How can a nanobody grip a largely helical surface where charged side chains, small hydrophobic patches and exposed backbone lie side by side? That is the problem posed by this site on an HTH marR-type domain-containing protein from Actinomycetes.

Target: MASILLAMNDAPTDYLSLDSQLCFSIYRASRAVVRSYRPLLDELGLTYPQYLVMLVLWEADEPVPLKFIDSRLGLDSGTLTPLLKRLEKQGFVERRRDPADERRTLASLTADGDALRSRAECIPEAMAEAYEKLGLDLVEFKESLDVLAATPVDVELPWPSEEDFVR

Starting nanobody, the first working design: EVQLVESGGGLVQAGGSLRLSCAASGSFSGTIVSGWYRQAPGKQRVVVASIGARGLAVYSNSVKGRFTISRDNAKNTVYLQMNSLKPEDTAVYYCWLFTRLGQRYWGQGTQVTVSS

Here is the predicted structure of the unmutated complex.
């Protein structure tokens, strides 16, 4: 075994080199994938984060607490609330108090938001088709990403103590 | 709401084997990833193994080749087969799972003690 950083370089190298960073490869791939969705999502009037919110709501097929959406997408409330406000202004989503707990807000689809589902159904298939041409095993690749994202990784570094810094 | 119950821990001599089980009960939409971590006395928790929905397994270097994680989706159960156990494997072993709804659940832990 060499670390992935070592495997990406043929010679002893600077471990801080950008080209050897797994995290940058993931970051760059993520942005490239999101960009690929843009022409398709423009036809629906959605940004990519808005599309993810709609996917959650279409799957739920009932009003859900905002925290449910946050958990599903790994977002915080500071990110979700503006997305929902824009979707509400566009007429796709509505928000109301949870009748069982007035401290909570529920999000649900409007008739227009629900109807948008059928127009969106082709997007995942089209993207899967495009990515199959890359020669990647998409099922295995997705599973690897899911394991990476879900597995808790607690790294403790040998940082110098405050006492060491005074030296 | 999901409950995780670990079993199979105990005391074993070095070189021995144990099989841990973690059964999930309750209502949930399904598991994307599950796994095990362990915590030795006075140490931080460390990930031992993870397994994806289709069986892709990943192991820490300290257990690779000795431990095998598997899952039985019909029983909502994940297993950790631990072979060639060493005193360094002594820890409380916790299972965890990550659901399709983005929820994480943790078990109560099961003690594994490996005597020399």
């Amino acid at each position: 075994m060499a670390s992935i950083l070592l495997a990406m370089n043929d010679a002893p190298t600077d471990y801080l080199s950008l080209d050897s960073q797994l995290c940058f490869s993931i970051y760059r791939a993520s942005r490239a994938v999101v960009r690929s969705y843009r022409p398709l999502l423009d036809e629906l009037g959605l940004t990519y984060p808005q599309y993810l919110v709609m996917l959650v709501l279409w799957e739920a097929d009932e009003p859900v607490p905002l925290k449910f959406i946050d958990s599903r997408l790994g977002l915080d409330s500071g990110t979700l609330t503006p997305l929902l406000k824009r979707l509400e202004k566009q007429g796709f989503v509505e928000r109301r108090r949870d009748p069982a707990d007035e401290r909570r807000t529920l999000a649900s689809l409007t008739a227009d938001g629900d109807a948008l589902r059928s127009r969106a159904e082709c997007i995942p298939e089209a993207m899967a088709e495009a990515y199959e041409k890359l020669g990647l095993d998409l099922v295995e690749f997705k599973e690897s990403l899911d394991v990476l994202a879900a597995t808790p990784v607690d790294v403790e570094l040998p940082w110098p103590s405050e006492e060491d810094f005074v030296r | 709401e999901v409950q995780l119950v670990e079993s199979g821990g105990g005391l074993v001599q070095a070189g021995g084997s144990l099989r841990l089980s973690c059964a999930a009960s309750g209502s949930f939409s399904g598991t994307i990833v599950s796994g095990w971590y362990r915590q030795a006395p006075g140490k931080q928790r460390v990930v031992v193994a993870s397994i994806g929905a289709r069986g892709l397994a990943v192991y820490s270097n300290s257990v690779k080749g000795r431990f095998t994680i598997s899952r039985d989706n019909a029983k909502n159960t994940v297993y950790l087969q631990m072979n060639s156990l060493k005193p360094e494997d002594t820890a409380v072993y916790y299972c965890w799972l990550f659901t399709r709804l983005g929820q994480r659940y943790w078990g109560q832990g099961t003690q594994v003690t490996v005597s020399s």

Numbering is sequential along each chain and follows no antibody scheme. The binder's CDR1 and CDR2 meet the target helix around E143 and V147, while CDR3 reaches the target's R72 and A150. All structures and outcomes here are computed, and none is confirmed by experiment.

Does the G55Y+L101K variant lose affinity for the target?

Prediction: Yes, affinity is lost. In CDR2, the G55 backbone hydrogen-bonds to target E143, while L101 in CDR3 rests against target F68 and R72. The variant cannot be placed reliably. Tyrosine may strain the loop, or lysine may repel R72, but their effects cannot be separated.

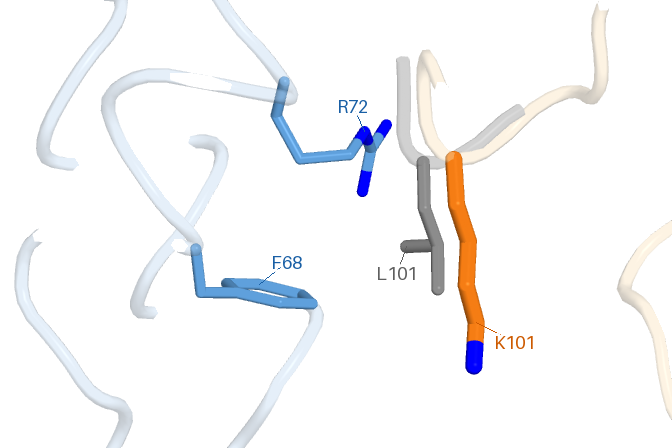
L101K beside target F68 and R72, with the old side chain gray, the new one orange and target residues blue. Dashes in these pictures mark polar contacts in a single prediction; a bond that most other predictions lack is treated as absent in the text.

What is the expected effect of L56R on binding?

Prediction: It is expected to diminish binding. L56 in CDR2 lies against target E143 and S144. Arginine might seem suited to this acidic neighborhood, yet no dependable binding arrangement emerges, suggesting that hydrophobic packing matters more here.

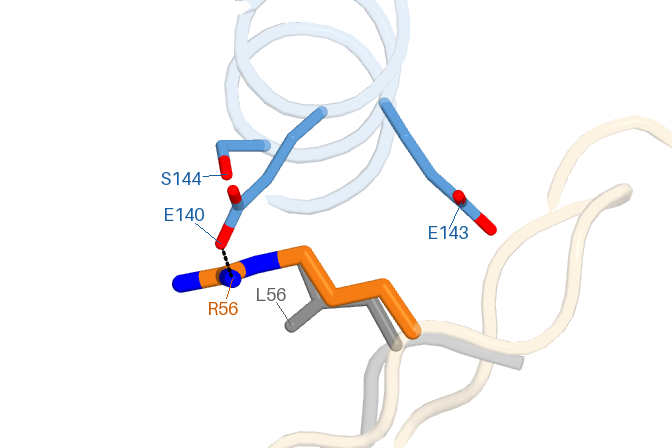
L56R with target E140, E143 and S144.

Is the L101I variant an improvement over the working design?

Prediction: No, it is on par. Isoleucine, similar in size and hydrophobicity, also covers target F68 and R72. A hydrogen bond between its backbone and that of R72 brings no evident benefit, and leucine stays.

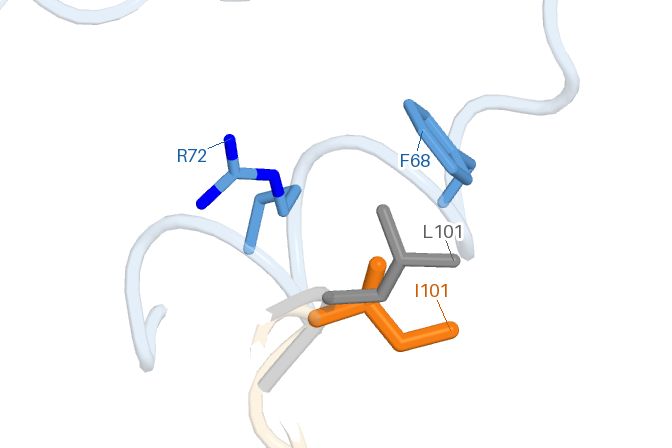
L101I beside target F68 and R72.

If A53S+R54G were adopted, would it be worth keeping?

Prediction: No, binding declines with it. Both original CDR2 residues make backbone hydrogen bonds to target E143, and R54 also leans on target V139 and E143. The variant's placement is uncertain. Glycine removes a side chain and may loosen the loop, though serine could share the blame.

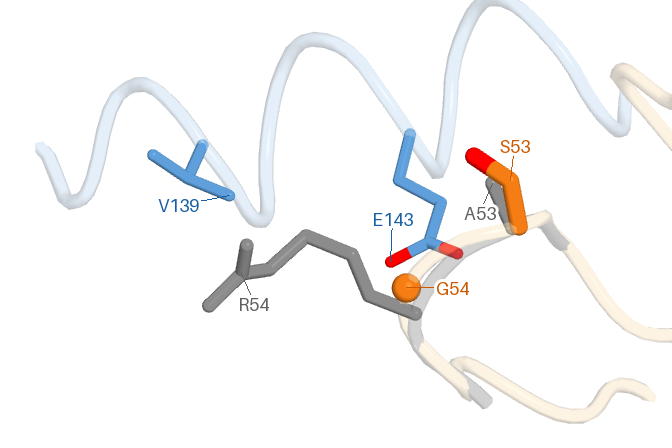
A53S+R54G with target V139 and E143.

Would the V33F variant bind better or worse than the working design?

Prediction: Far worse. V33 in CDR1 nestles against target D146, V147 and A150. No convincing complex emerges with phenylalanine, probably because its ring is too large for a spot so close to the helix.

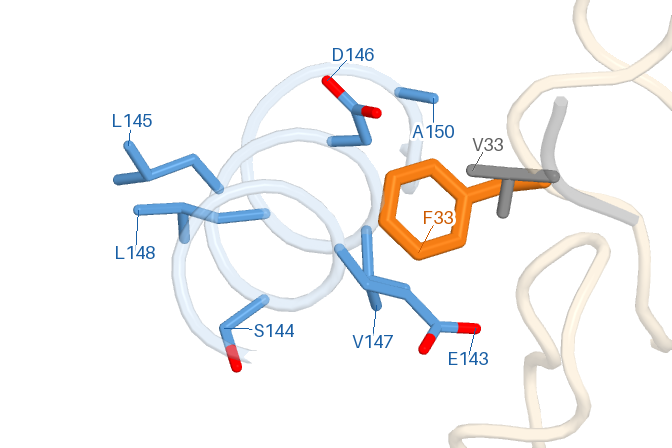
V33F overlaid on the earlier design's pose, near target D146, V147 and A150.

If R54F+G102I were the only difference from the working design, would binding remain the same?

Prediction: No, it would decrease. Binder R54 contacts target V139 and E143, while G102 in CDR3 only grazes target S71. The new contacts are uncertain. Losing positive charge near the glutamate could hurt, as could forcing a branched side chain into CDR3.

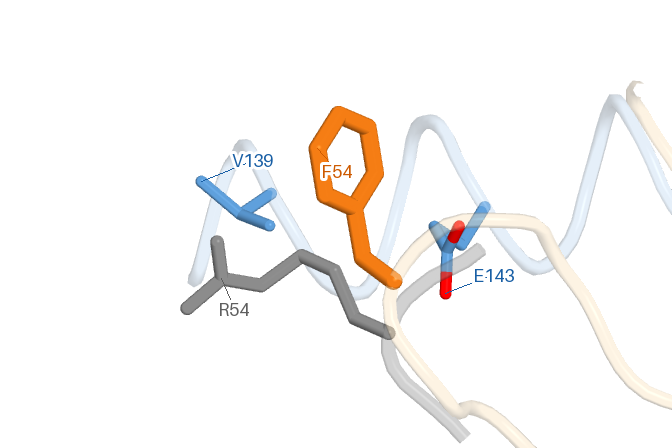
R54F beside target V139 and E143.

Does the R104G variant lose affinity for the target?

Prediction: Yes, affinity is lost. R104 in CDR3 hydrogen-bonds to the backbone of target A149 and A150 and rests on A150. Glycine has no side chain for either job, which may explain why the variant lacks a well-defined placement.

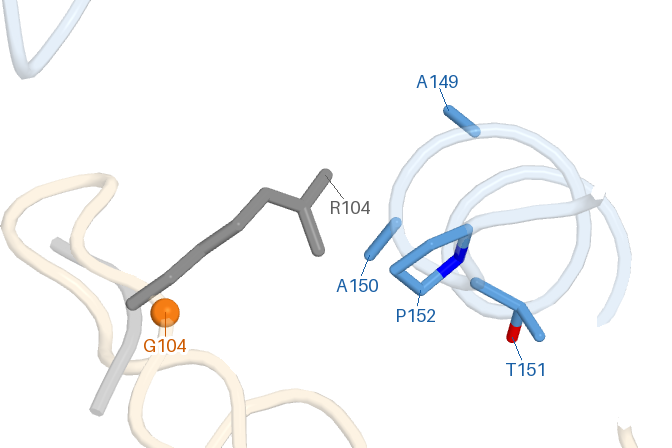
R104G with target A149, A150, T151 and P152.

What effect should G102N have on binding?

Prediction: It is expected to enhance binding. Where glycine hardly reaches target S71, asparagine hydrogen-bonds to the backbone of S71 and R72 and sits against target G74. Its amide appears well suited to the exposed backbone at this helix end. Binder L101 also gains contact with S71. G102N joins the working design.

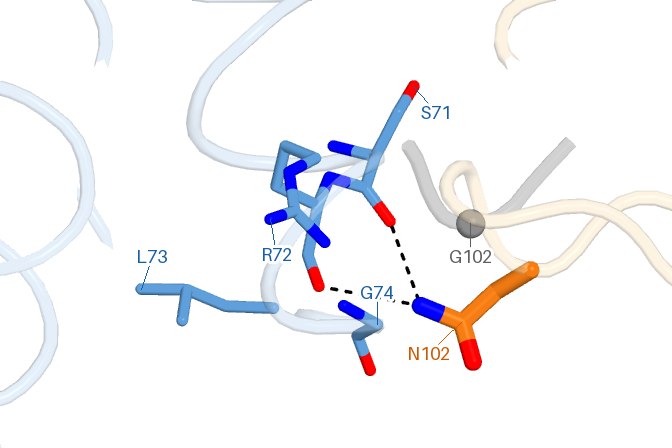
G102N with target S71, R72, L73 and G74.

Is the L56F+R104Y variant an improvement over the working design?

Prediction: Yes, an improvement. F56 keeps leucine's contacts and extends to target E140 and V147, and binder V58 now meets V147 too. Y104 gives up the hydrogen bond to target A149, keeps the one to A150 and adds packing against target P152. Broader aromatic surfaces plausibly help, though neither substitution can be credited alone. Both are carried forward.

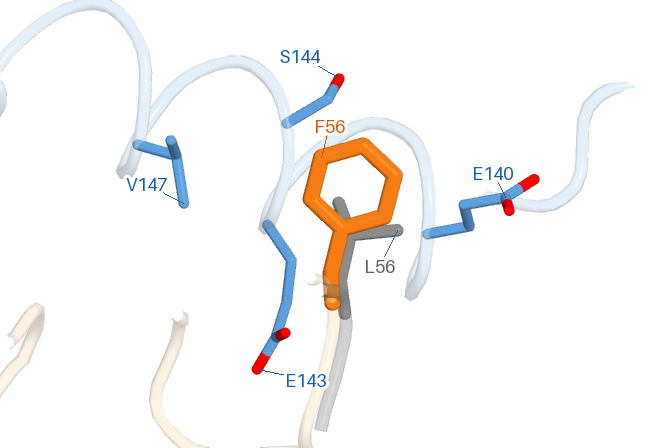
L56F with target E140, E143, S144 and V147.

If F56K+Y104L were adopted, would it be worth keeping?

Prediction: No, binding declines sharply. K56 gains a salt bridge to target E140 and a hydrogen bond to S144, but both it and binder V58 lose target V147. L104 loses target A150, and binder R54 stops packing against target E143. The new polar bonds apparently cannot repay these losses.

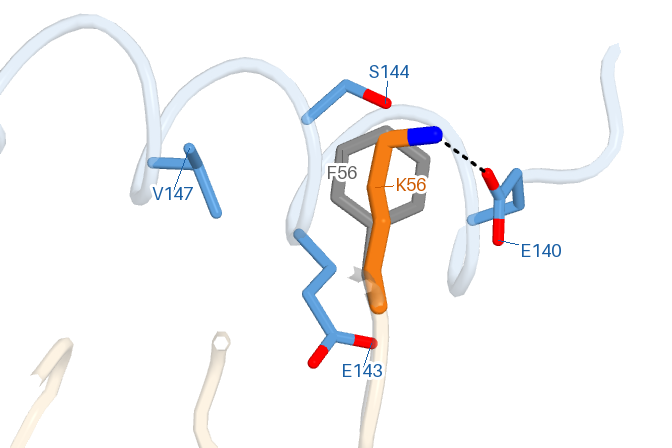
F56K with target E140, E143, S144 and V147.

Would the L101F variant bind better or worse than the working design?

Prediction: Better. Phenylalanine touches the same target residues, F68, S71 and R72, so the contacts alone do not explain the gain. A flat ring may fit more closely against the aromatic and arginine side chains there. L101F is kept.

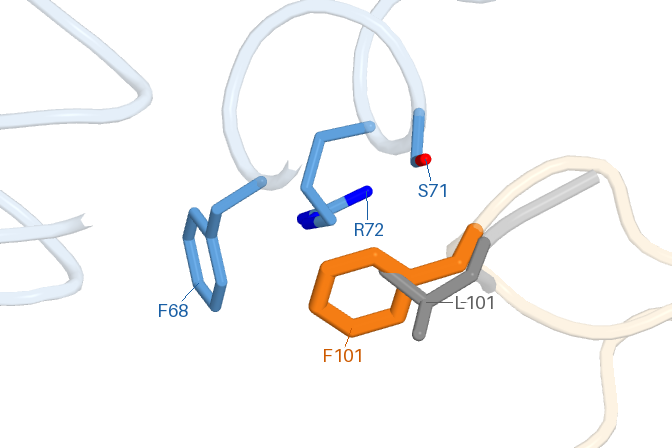
L101F beside target F68, S71 and R72.

If Y104L were the only difference from the working design, would binding remain the same?

Prediction: No, it would decrease. Leucine still reaches target P152 but loses both the packing against target A150 and the hydrogen bond to its backbone. Hydrophobicity alone seems insufficient here, and tyrosine stays.

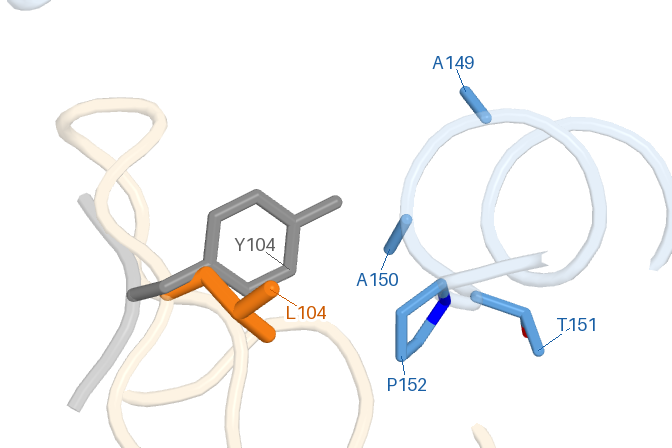
Y104L with target A149, A150, T151 and P152.

Does the G52L variant lose affinity for the target?

Prediction: Yes, a great deal. G52 in CDR2 only brushes target E143 and V147. Leucine presses against both, but binder V33 loses target D146 and V147, and binder S50 loses its hydrogen bond to target T151. The added bulk seems to pry the neighboring interface apart.

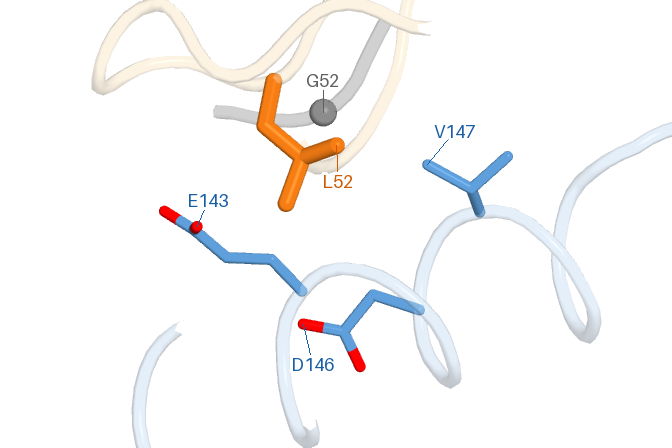
G52L with target E143, D146 and V147.

What is the expected effect of I51A+R54V on binding?

Prediction: It is expected to diminish binding. In CDR2, position 51 remains marginal to target V147, and V54 keeps arginine's contacts with target E143, so local contacts explain little. Farther away, framework W106 loses target P152. Weaker support for the loop or the lost positive charge could be responsible.

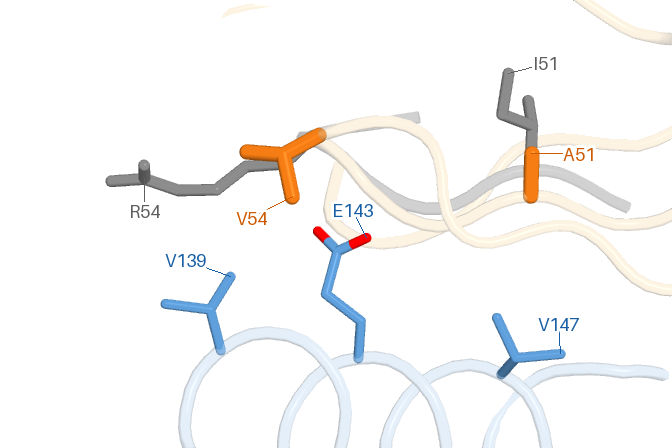
I51A+R54V with target V139, E143 and V147.

Is the G52A variant an improvement over the working design?

Prediction: Yes, an improvement. Alanine turns a glancing contact with target E143 into real packing, without the losses that accompany leucine. There appears to be room for a methyl group but not for a bulky branch. G52A is carried forward.

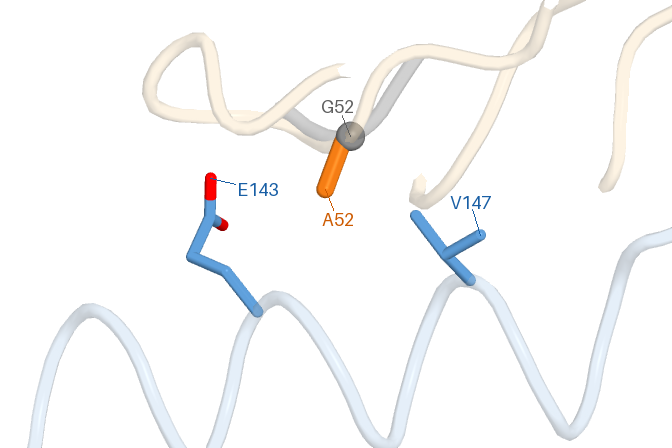
G52A beside target E143 and V147.

If F98V were adopted, would it be worth keeping?

Prediction: No, binding declines with it. F98 in CDR3 covers target A150, which the shorter valine scarcely reaches. Binder F56 also loses target V147, and binder N102 loses target G74, suggesting that the ring helps seat the wider interface.

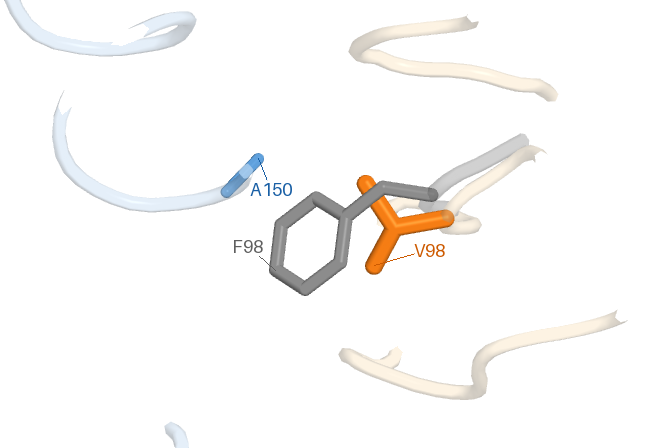
F98V beside target A150.

The best design overall carries G52A+L56F+L101F+G102N+R104Y and is predicted to bind far better than the start.

Final sequence: EVQLVESGGGLVQAGGSLRLSCAASGSFSGTIVSGWYRQAPGKQRVVVASIAARGFAVYSNSVKGRFTISRDNAKNTVYLQMNSLKPEDTAVYYCWLFTRFNQYYWGQGTQVTVSS

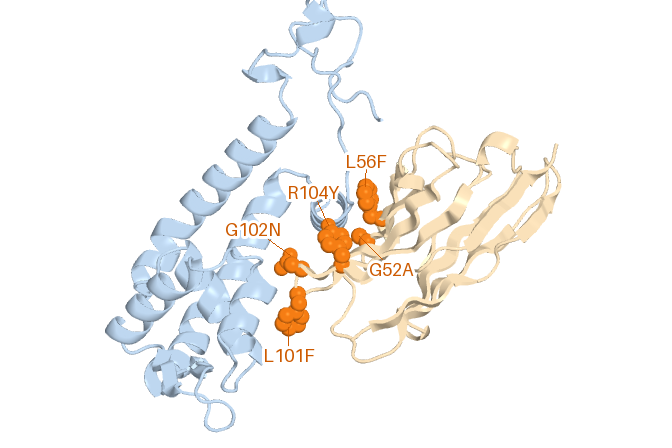
The final complex, with the target pale blue, the binder pale orange and side chains that differ from the start as orange spheres.

For this target, the predictions favor a binder that combines aromatic packing with hydrogen bonds to exposed backbone. Along the acidic helix, they favor a CDR2 whose backbone at positions 53 to 56 holds target E143, with alanine at 52, a compact valine at 33 and a large hydrophobic residue at 56 reaching target V147. Around target A150 to P152, they favor keeping the ring at binder position 98 and giving 104 a side chain that both packs and hydrogen-bonds, such as tyrosine. Binder Y37, V47, S50, W96 and W106 also line this patch, though their alternatives are untested. Near target F68 to G74, the preferred binder residues are phenylalanine at 101 and asparagine at 102.

The predictions discourage bulk at binder positions 33 and 52, trimming 98 or 104, and placing a positive charge at 56 merely because acids lie nearby. Every variant replacing binder R54 also fares worse, though always alongside another substitution, so keeping it is the cautious choice.